# A nanobody interface with TsaE

The target is the tRNA threonylcarbamoyladenosine biosynthesis protein TsaE from an Elusimicrobiota bacterium.

Target sequence: MKYIATSVEETYKIASEIVKKYVKKYNIVFFLLYGNLGSGKTEFVKGVAEGLGFNKKQIKSPTFVYVTEVFNKKYKLFHIDFYRIEKKFVSDIVHDLLENIDLERKKMVFCFEWADKISYKTKLLLANITHAVIAEIKFKMVSSTERKIVVYEK

Starting nanobody (VHH), numbered sequentially along the chain: QVQLVESGGGLVQAGGSLRLSCAASGYTSNIYSMGWFRQAPGKEREGVAAMHRLISPGLYADSVKGRFTISRDKGKNTVYLQMDSLKPEDTATYYCAAKDAGENGGDWAHWGQGTQVTVSS

Co-folded model of the target and the binder:
């Protein structure tokens, strides 16, 4: 599925619609986000958060914290940014996050920025989780205002 | 209400080591990250190290990478800061802080009273 976003607000709307569709069908959603700085990855996460009923302002990209966790009555959302994380630690981080899978009926959404640091073996682990879906999302800056967003469901 | 209690501060010579600890108590079920900040006299408070309560590794300020190590007791709301190769520039009041995941979460909402670390030359 291909989208063109001409503003951050369009990115929010696209992300909100995508996450709402996936959480109807799956208990666990993995968004693997690929793209350069400024390509729209964090704005996509803000749109995901809004689609789940969170305030977008709860999603921040602070340089000091690589994991944000928020929850409400229905959903738990993890936002992980691997930008400052060495690749050798990524599999341990993903494994630790999976130990947090909540069996108390909350649906869980994971947003991994800089997902190119996730090994193929680790992606296979995610793919084998029951009632889970992986969406690989590629972001490209087309111009100062335009972003291309391509979604590959696995 | 959340309460954070630091311990382990003190006076140490340059090149020495200290280990700080911070225990969280009270309504801790929403806390997902704990960390350490510091403030030297006349300076702004700055982040030192932080980690998720269940996720390794921690994240560090560039000024302390390779010298400081944050760790935790798994499944408990206690974090430690091992400070090695201490420099006079590390002299500051060190604060424990915590983030929670509630509807107003995302900020460092809980703070300890602080513990003094003094590194003599």
């Amino acid at each position: 599925m291909k989208y063109i976003a001409t503003s951050v607000e369009e990115t929010y709307k696209i992300a909100s619609e995508i996450v709402k569709k996936y959480v109807k069908k799956y208990n666990i959603v993995f968004f693997l986000l690929y793209g350069n700085l400024g390509s729209g990855k964090t704005e996509f996460v803000k749109g995901v958060a809004e689609g789940l009923g969170f305030n977008k302002k709860q999603i921040k990209s602070p340089t000091f914290v690589y994991v944000t966790e928020v929850f409400n009555k229905k959903y738990k959302l993890f936002h992980i940014d691997f930008y400052r994380i060495e690749k050798k630690f990524v599999s341990d981080i993903v494994h630790d996050l999976l130990e947090n899978i909540d069996l108390e009926r909350k649906k869980m959404v994971f947003c991994f920025e800089w997902a190119d640091k996730i090994s193929y073996k680790t992606k296979l682990l995610l793919a084998n989780i029951t009632h889970a879906v992986i969406a690989e999302i590629k972001f490209k800056m087309v111009s100062s205002t335009e972003r291309k967003i391509v979604v590959y469901e696995k | 209400q959340v309460q954070l209690v630091e311990s382990g501060g003190g006076l140490v010579q340059a090149g020495g080591s200290l280990r700080l600890s911070c225990a969280a108590s009270g309504y801790t079920s929403n806390i997902y990250s704990m960390g350490w900040f510091r403030q030297a006299p006349g300076k702004e408070r700055e982040g030192v190290a932080a980690m998720h309560r269940l996720i390794s590794p921690g994240l560090y300020a560039d000024s302390v990478k390779g010298r400081f190590t944050i760790s935790r007791d798994k499944g408990k709301n206690t974090v430690y800061l091992q400070m090695d190769s201490l420099k006079p520039e590390d002299t500051a009041t060190y604060y424990c802080a915590a983030k929670d995941a509630g509807e107003n979460g995302g900020d460092w909402a809980h703070w300890g009273q602080g513990t003094q670390v003094t590194v003599s030359s």

Every structure and every effect on binding described here comes from computation, not from measurement.

## The CDR2 and CDR3 loops

Design 1 makes two swaps in the starting nanobody, which serves as the first reference: S56V and G105S. The backbone of Ser56 in CDR2 hydrogen bonds to target Asp96, while Gly105 in CDR3 grazes target Gln58. The pair is predicted to impair binding. The variant cannot be placed reliably on the target, so its contacts offer no explanation and neither swap can be singled out.

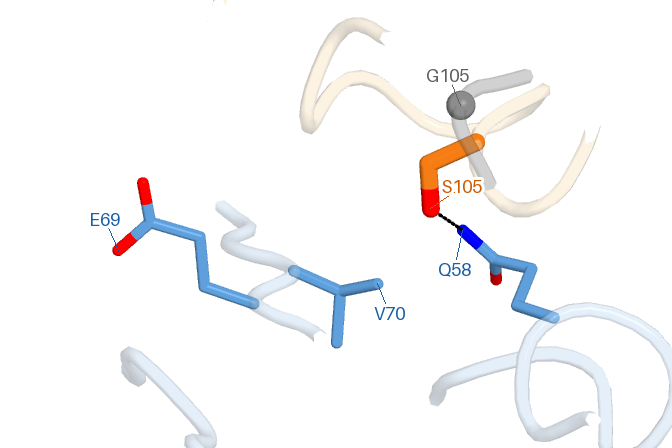
G105S beside target Gln58, Glu69 and Val70, with the old residue in gray, the new side chain in orange and target residues in blue. Dashes in these pictures mark polar contacts in a single prediction; some don't hold up in repeat predictions, and the text doesn't count them.

Design 2 combines H52Y and A101V. His52 in CDR2 rests against target Val67 and hydrogen bonds to Glu69. Ala101 in CDR3 lies against target Glu69 and Phe71, pairing backbone to backbone with the latter. This design is expected to be a weaker binder, and its position on the target is uncertain. Both replacements are larger, so either may crowd the target strand that carries these residues.

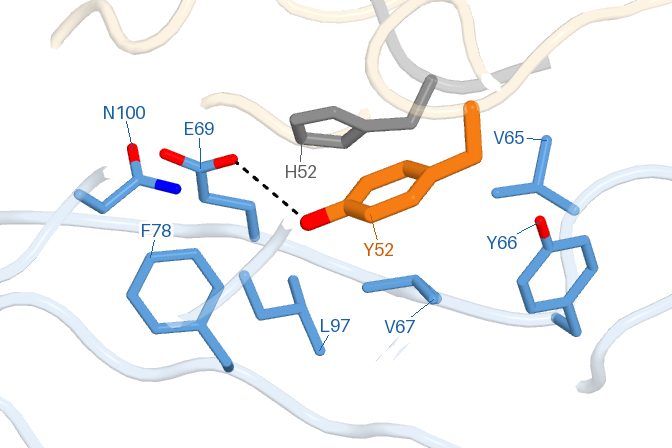
H52Y with target Val67, Glu69 and their neighbors.

Design 3 carries L59N and A101Y. Leu59 in CDR2 covers target loop residues Phe64, Val65 and Tyr66, while Ala101 meets target Glu69 and Phe71. Together the swaps are expected to hurt. No dependable complex emerges, but a polar asparagine may suit the hydrophobic loop poorly, and tyrosine may be too large for the alanine's place.

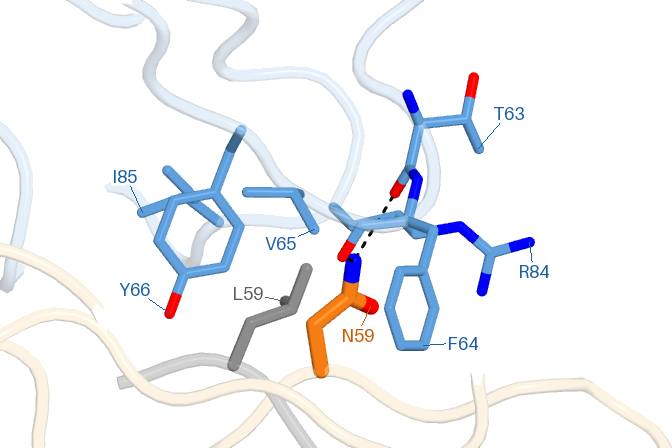
L59N near target Phe64, Val65, Tyr66 and Arg84.

Design 4 changes CDR2 with L54F and P57I. Leu54 touches target Asn100. Pro57 sits against the target's helical residues Phe89 and Ile93, and its backbone hydrogen bonds to target Tyr66. The pair is predicted to improve binding, and this design becomes the reference.

Both new residues keep the old partners, and binder Ser56 adds a hydrogen bond to target Asp96, although binder Ile55 loses touch with that aspartate. Target Arg84 loses both a salt bridge to framework Asp62 and an unfavorable approach to framework Lys65. Larger hydrophobic side chains may cover the helical surface more fully, but the gain cannot be assigned to either swap alone.

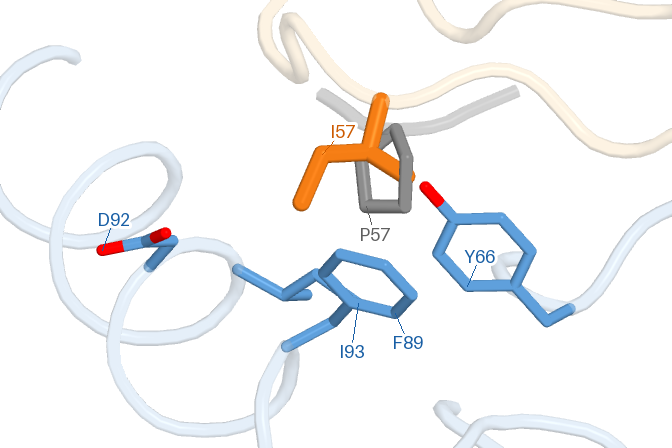
P57I among target Tyr66, Phe89, Asp92 and Ile93.

## CDR1 and the helix-facing side of CDR2

Design 5 introduces Y32M and F54Y. Tyr32 in CDR1 lies along target Thr68 and Glu69, and Phe54 touches target Asn100. Predicted binding is about the same, so the reference stands. Met32 keeps both strand contacts, and Tyr54 reaches target Phe78 as well as Asn100. Losses elsewhere may offset that addition: binder Asn30 leaves target Phe71, and the backbone hydrogen bonds from binder Ala101 to Phe71 and from binder Gly105 to target Gln58 disappear.

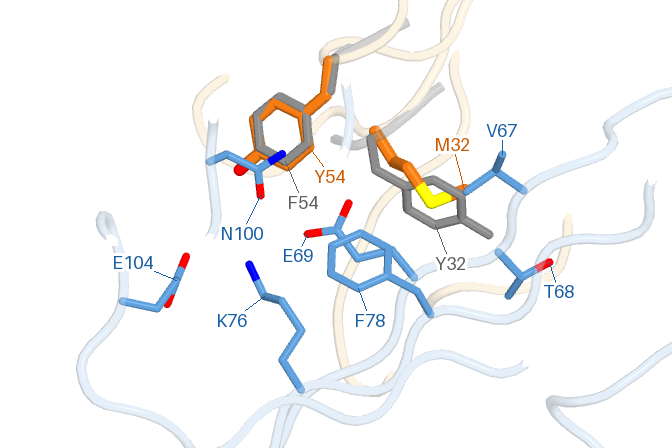
F54Y and Y32M with target Thr68, Glu69, Phe78 and Asn100.

Design 6 pairs I55K with G102R. Ile55 in CDR2 nestles among target Tyr66, Val67, Ile93 and Leu97, whereas Gly102 in CDR3 only brushes target Gln58 and Phe71. The result is expected to be a much weaker binder, with no well-defined placement. Burying a lysine's charge in a hydrophobic pocket is a plausible cause, though the arginine may also contribute.

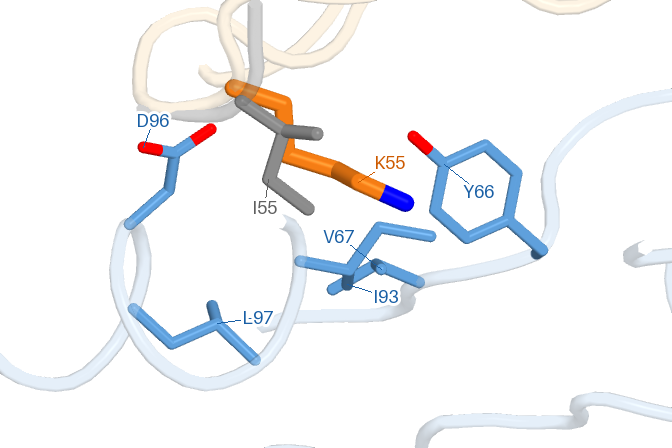
I55K laid onto the reference pose, among target Tyr66, Val67, Ile93, Asp96 and Leu97.

## The target strand from Val67 to Phe71

Design 7 makes A101V and W108F, both in CDR3. Ala101 adjoins target Glu69 and Phe71, and Trp108 leans on target Val65. The combination is predicted to impair binding severely. Its geometry is too uncertain to read, but valine may crowd the strand while the smaller phenylalanine ring covers less of Val65.

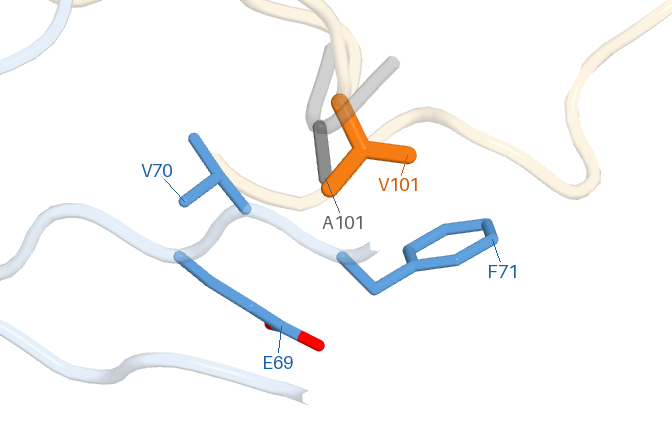
A101V beside target Glu69, Val70 and Phe71.

Design 8 has A101V alone, replacing the alanine whose backbone pairs with that of target Phe71. The swap is expected to hurt, and again the complex is poorly defined. Backbone pairing brings two chains close, which probably leaves little room for a branched side chain. The loss is smaller than in design 7, suggesting that W108F adds a cost of its own there.

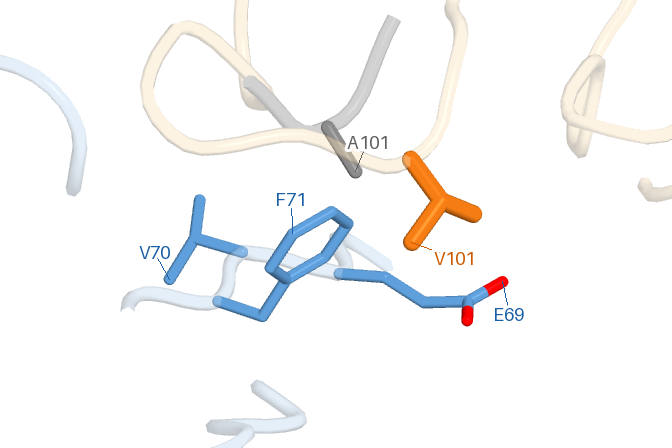
A101V as a single swap, with target Glu69, Val70 and Phe71.

Design 9 applies Y32L to the CDR1 tyrosine that rests on target Thr68 and Glu69. It is expected to be a far weaker binder, and no trustworthy contacts can be read. Since methionine is tolerated in design 5, losing the ring is unlikely to be the whole reason. Branched leucine may be unable to lie along the strand as a flat tyrosine or flexible methionine can.

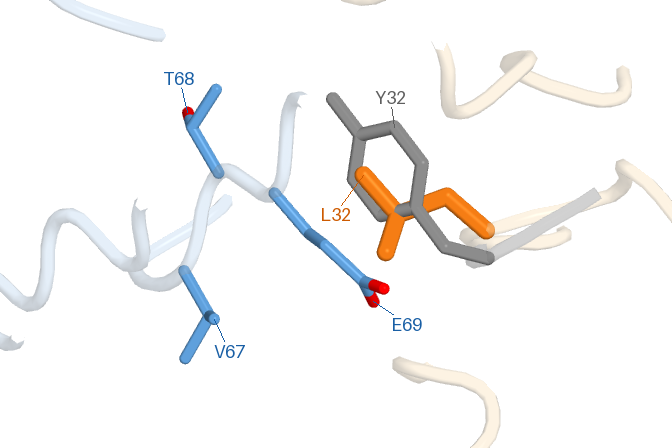
Y32L next to target Val67, Thr68 and Glu69.

Design 10 makes Y32W at the same contact with target Thr68 and Glu69. This swap is predicted to impair binding greatly, leaving the nanobody without a settled position. An aromatic ring is evidently not enough, and the indole may be too broad. Taken with leucine and methionine, the result suggests that shape matters more here than side-chain class.

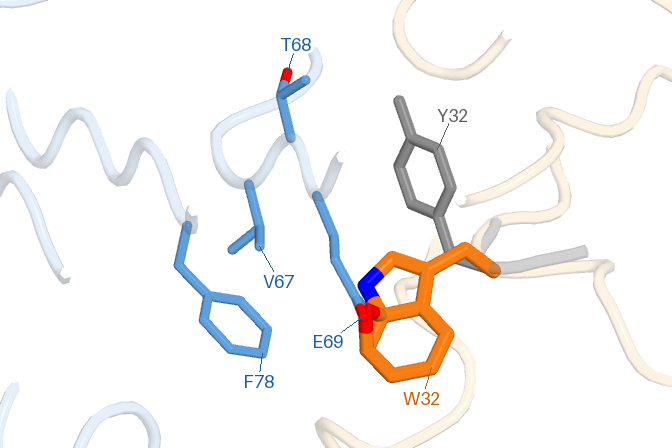
Y32W with target Val67, Thr68, Glu69 and Phe78.

Design 11 repeats H52Y and A101V, now in the reference carrying Phe54 and Ile57. His52 contacts target Val67 and hydrogen bonds to Glu69, while Ala101 meets Glu69 and Phe71. The pair is expected to hurt badly and yields no reliable complex. Because the loss exceeds that of A101V alone, tyrosine probably adds a penalty, perhaps through its bulk or by giving up the histidine's hydrogen bond.

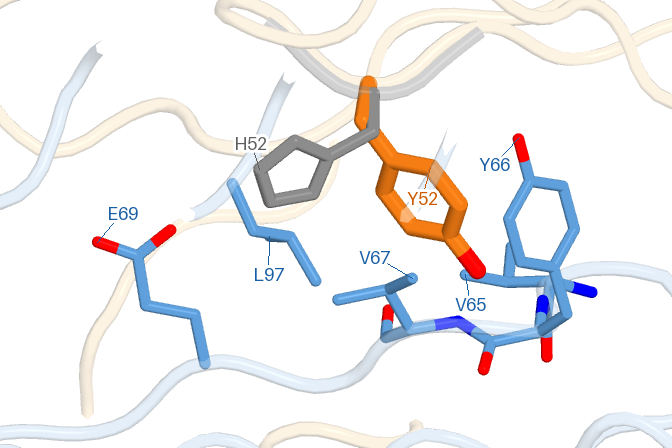
H52Y laid onto the reference pose, near target Val67, Glu69 and Leu97.

## Around target Gln58, Phe64 and Glu69

Design 12 combines A50Q and G105H. Ala50 in CDR2 abuts target Phe64, and the backbone of Gly105 hydrogen bonds to target Gln58. This is expected to be a much weaker binder. Its arrangement on the target is unresolved, but both swaps put large polar groups in place of very small residues, so crowding at either site is plausible.

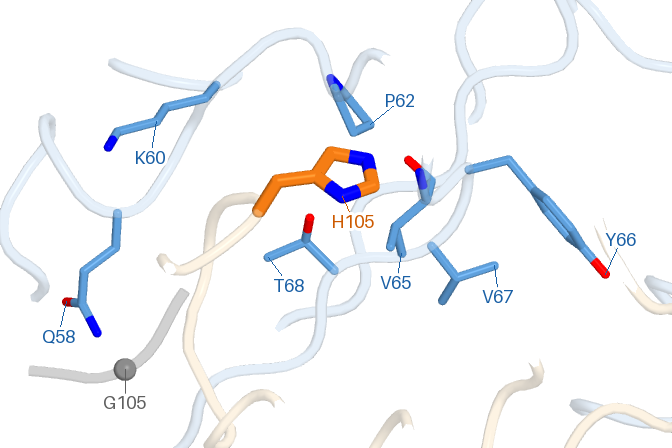
G105H laid onto the reference pose, near target Gln58, Lys60, Pro62 and Val65.

Design 13 alters CDR3 with A101S and E103R. Ala101 touches target Glu69 and Phe71, and Glu103 makes a backbone hydrogen bond to target Gln58. The swaps are predicted to impair binding, and the new contacts cannot be established. Serine's hydroxyl may suit the spot beside Phe71 less well than a methyl group, or the charge reversal may be unwelcome near the target's Lys57 and Lys60.

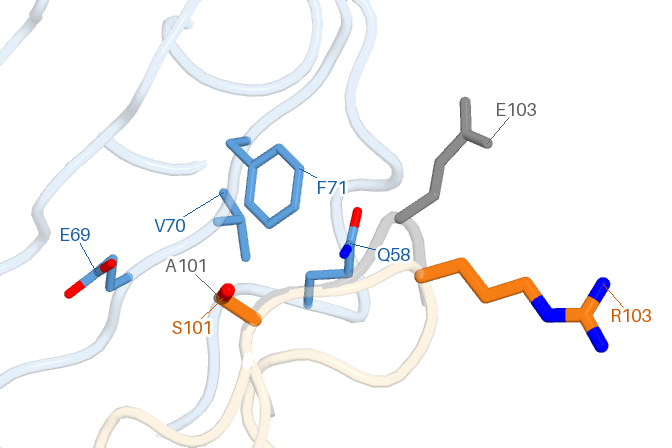
A101S and E103R with target Gln58, Glu69, Val70 and Phe71.

Design 14 carries R53T and G58A in CDR2. Arg53 forms a salt bridge with target Glu69 but also lies near the positive charge of target Lys76. Binder Gly58 has no consistent partner. This design is expected to be a stronger binder and becomes the reference.

Neither new residue makes a lasting contact with the target. Instead, binder Phe54 gains contacts with target Asp96 and Leu97, and binder Ile55 regains Asp96. Relief of the charge repulsion, or a stiffer backbone at position 58, may help the loop settle against the helix. Either way, the modelled salt bridge proves dispensable in this pairing.

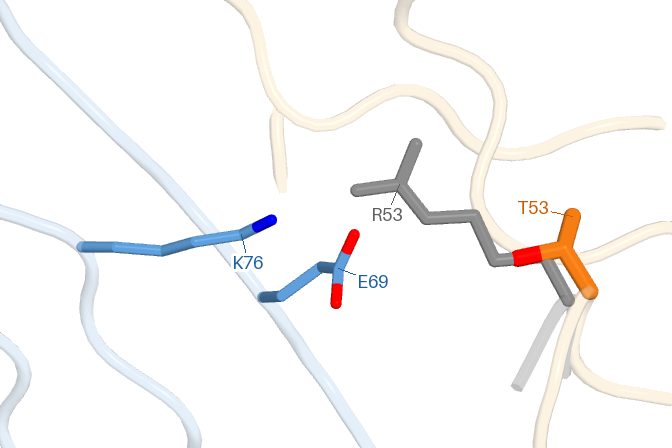
R53T with target Glu69 and Lys76.

Design 15 makes the single CDR3 swap D100T. Asp100 has only a glancing contact with target Glu69. The change is expected to hurt severely, and the variant has no dependable placement. So faint a contact does not explain the loss. The aspartate may instead help hold CDR3 in shape.

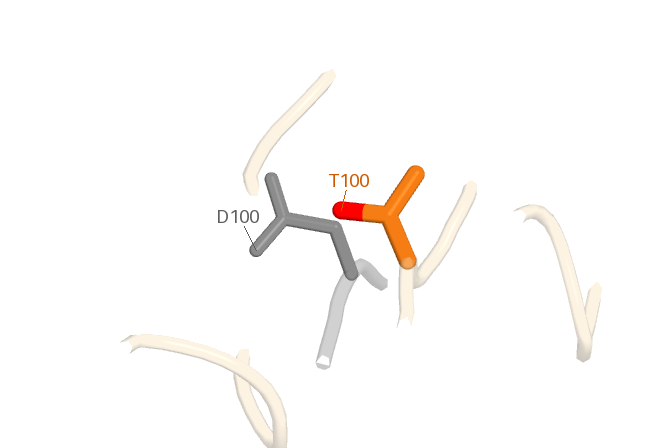
D100T, with no target residue close enough to be drawn.

## The target loop from Pro62 to Tyr66

Design 16 introduces K99M and G102S in CDR3. Lys99 skims target Val65 and Thr68, and in this reference the backbone of Gly102 hydrogen bonds to target Gln58. The pair is expected to help, and both swaps carry forward into a new reference.

Met99 settles against target Pro62 and Val65, while Ser102 gives up the hydrogen bond and only grazes Gln58 and Phe71. Binder Ala61 now meets target Phe64, and binder Trp108 hydrogen bonds to the backbone of target Thr63. Methionine offers much of lysine's reach without the charge, which probably suits this nonpolar patch, although its effect is not isolated.

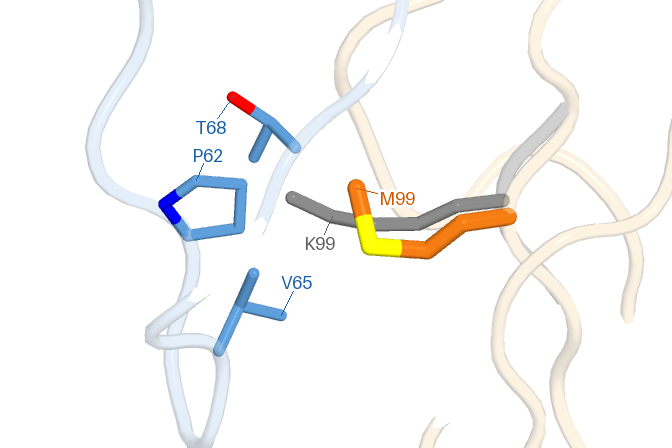
K99M beside target Pro62, Val65 and Thr68.

Design 17 pairs Y32H with I55W. Tyr32 lies on target Thr68 and Glu69, and Ile55 sits among target Tyr66, Val67, Ile93, Asp96 and Leu97. The swaps are predicted to impair binding sharply, and no clear complex results. Tryptophan may overfill the isoleucine's pocket, but position 32 is also sensitive, so either swap could be responsible.

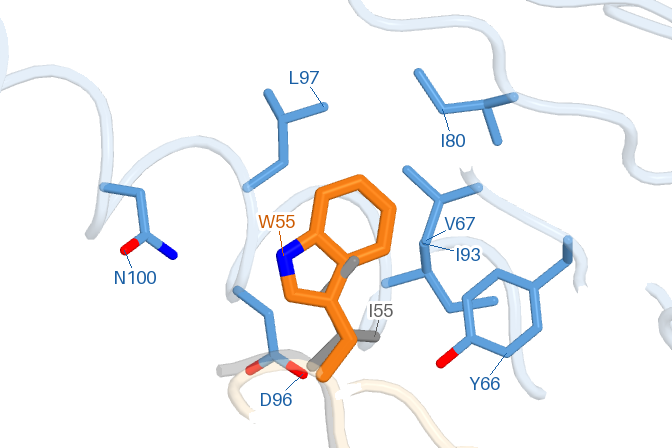
I55W among target Tyr66, Val67, Ile93, Asp96 and Leu97.

Design 18 makes L59V, shortening the CDR2 leucine that touches target Phe64, Val65 and Tyr66. The swap is predicted to improve binding and is kept. Val59 retains Phe64 and Tyr66 but releases Val65. In CDR3, Ser102 now rests against target Phe71, and a backbone hydrogen bond from Gly105 to target Gln58 replaces the one from Glu103. A smaller side chain that is still hydrophobic may let the nanobody seat itself better.

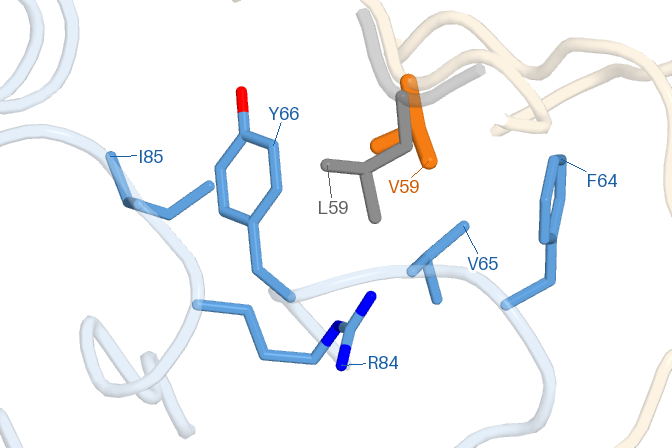
L59V near target Phe64, Val65, Tyr66 and Arg84.

## The interface as a whole

Design 18 is the best overall and is expected to be a far stronger binder than the starting nanobody, with a confidently modelled interface. It carries R53T, L54F, P57I, G58A, L59V, K99M and G102S.

Final sequence: QVQLVESGGGLVQAGGSLRLSCAASGYTSNIYSMGWFRQAPGKEREGVAAMHTFISIAVYADSVKGRFTISRDKGKNTVYLQMDSLKPEDTATYYCAAMDASENGGDWAHWGQGTQVTVSS

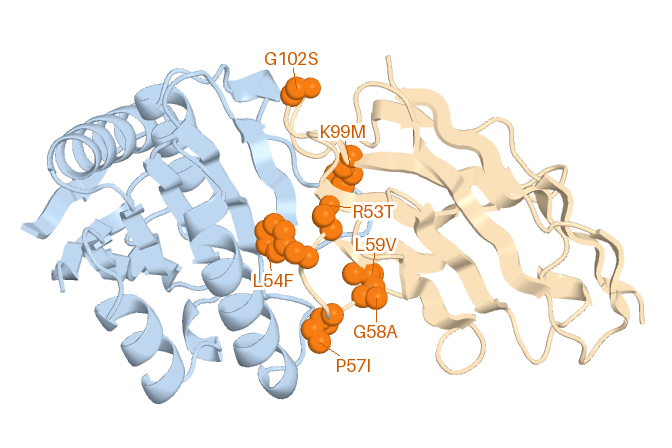
The final complex, with the target in pale blue, the binder in pale orange and the side chains that differ from the start as orange spheres.

The predictions favor a hydrophobic CDR2 against the target's helical surface from Phe89 to Asn100. Binder Phe54 and Ile57 cover that surface, Ile55 fits between it and target Tyr66 and Val67, and Ser56 supplies hydrogen bonds to target Asp96. The target loop from Pro62 to Tyr66 also favors nonpolar partners: small ones at binder positions 50 and 59 against Phe64, and the longer Met99 and Trp108 against Val65.

Along the target strand, the predictions favor keeping the starting shapes: tyrosine, or possibly methionine, at binder position 32, histidine at 52 for its hydrogen bond to target Glu69, and alanine at 101. Binder Asn30 and Ser102 join that alanine around target Phe71. CDR3 adds polar links from the Gly105 backbone to target Gln58 and from Asp107 to target Lys60.

The swaps most clearly disfavored are Y32L, Y32W, D100T and A101V, each predicted to impair binding by itself. Paired swaps warn, less conclusively, against charge or great bulk at binder position 55, larger residues at 50, 52 and 105, a polar residue at 59 and a smaller ring at 108.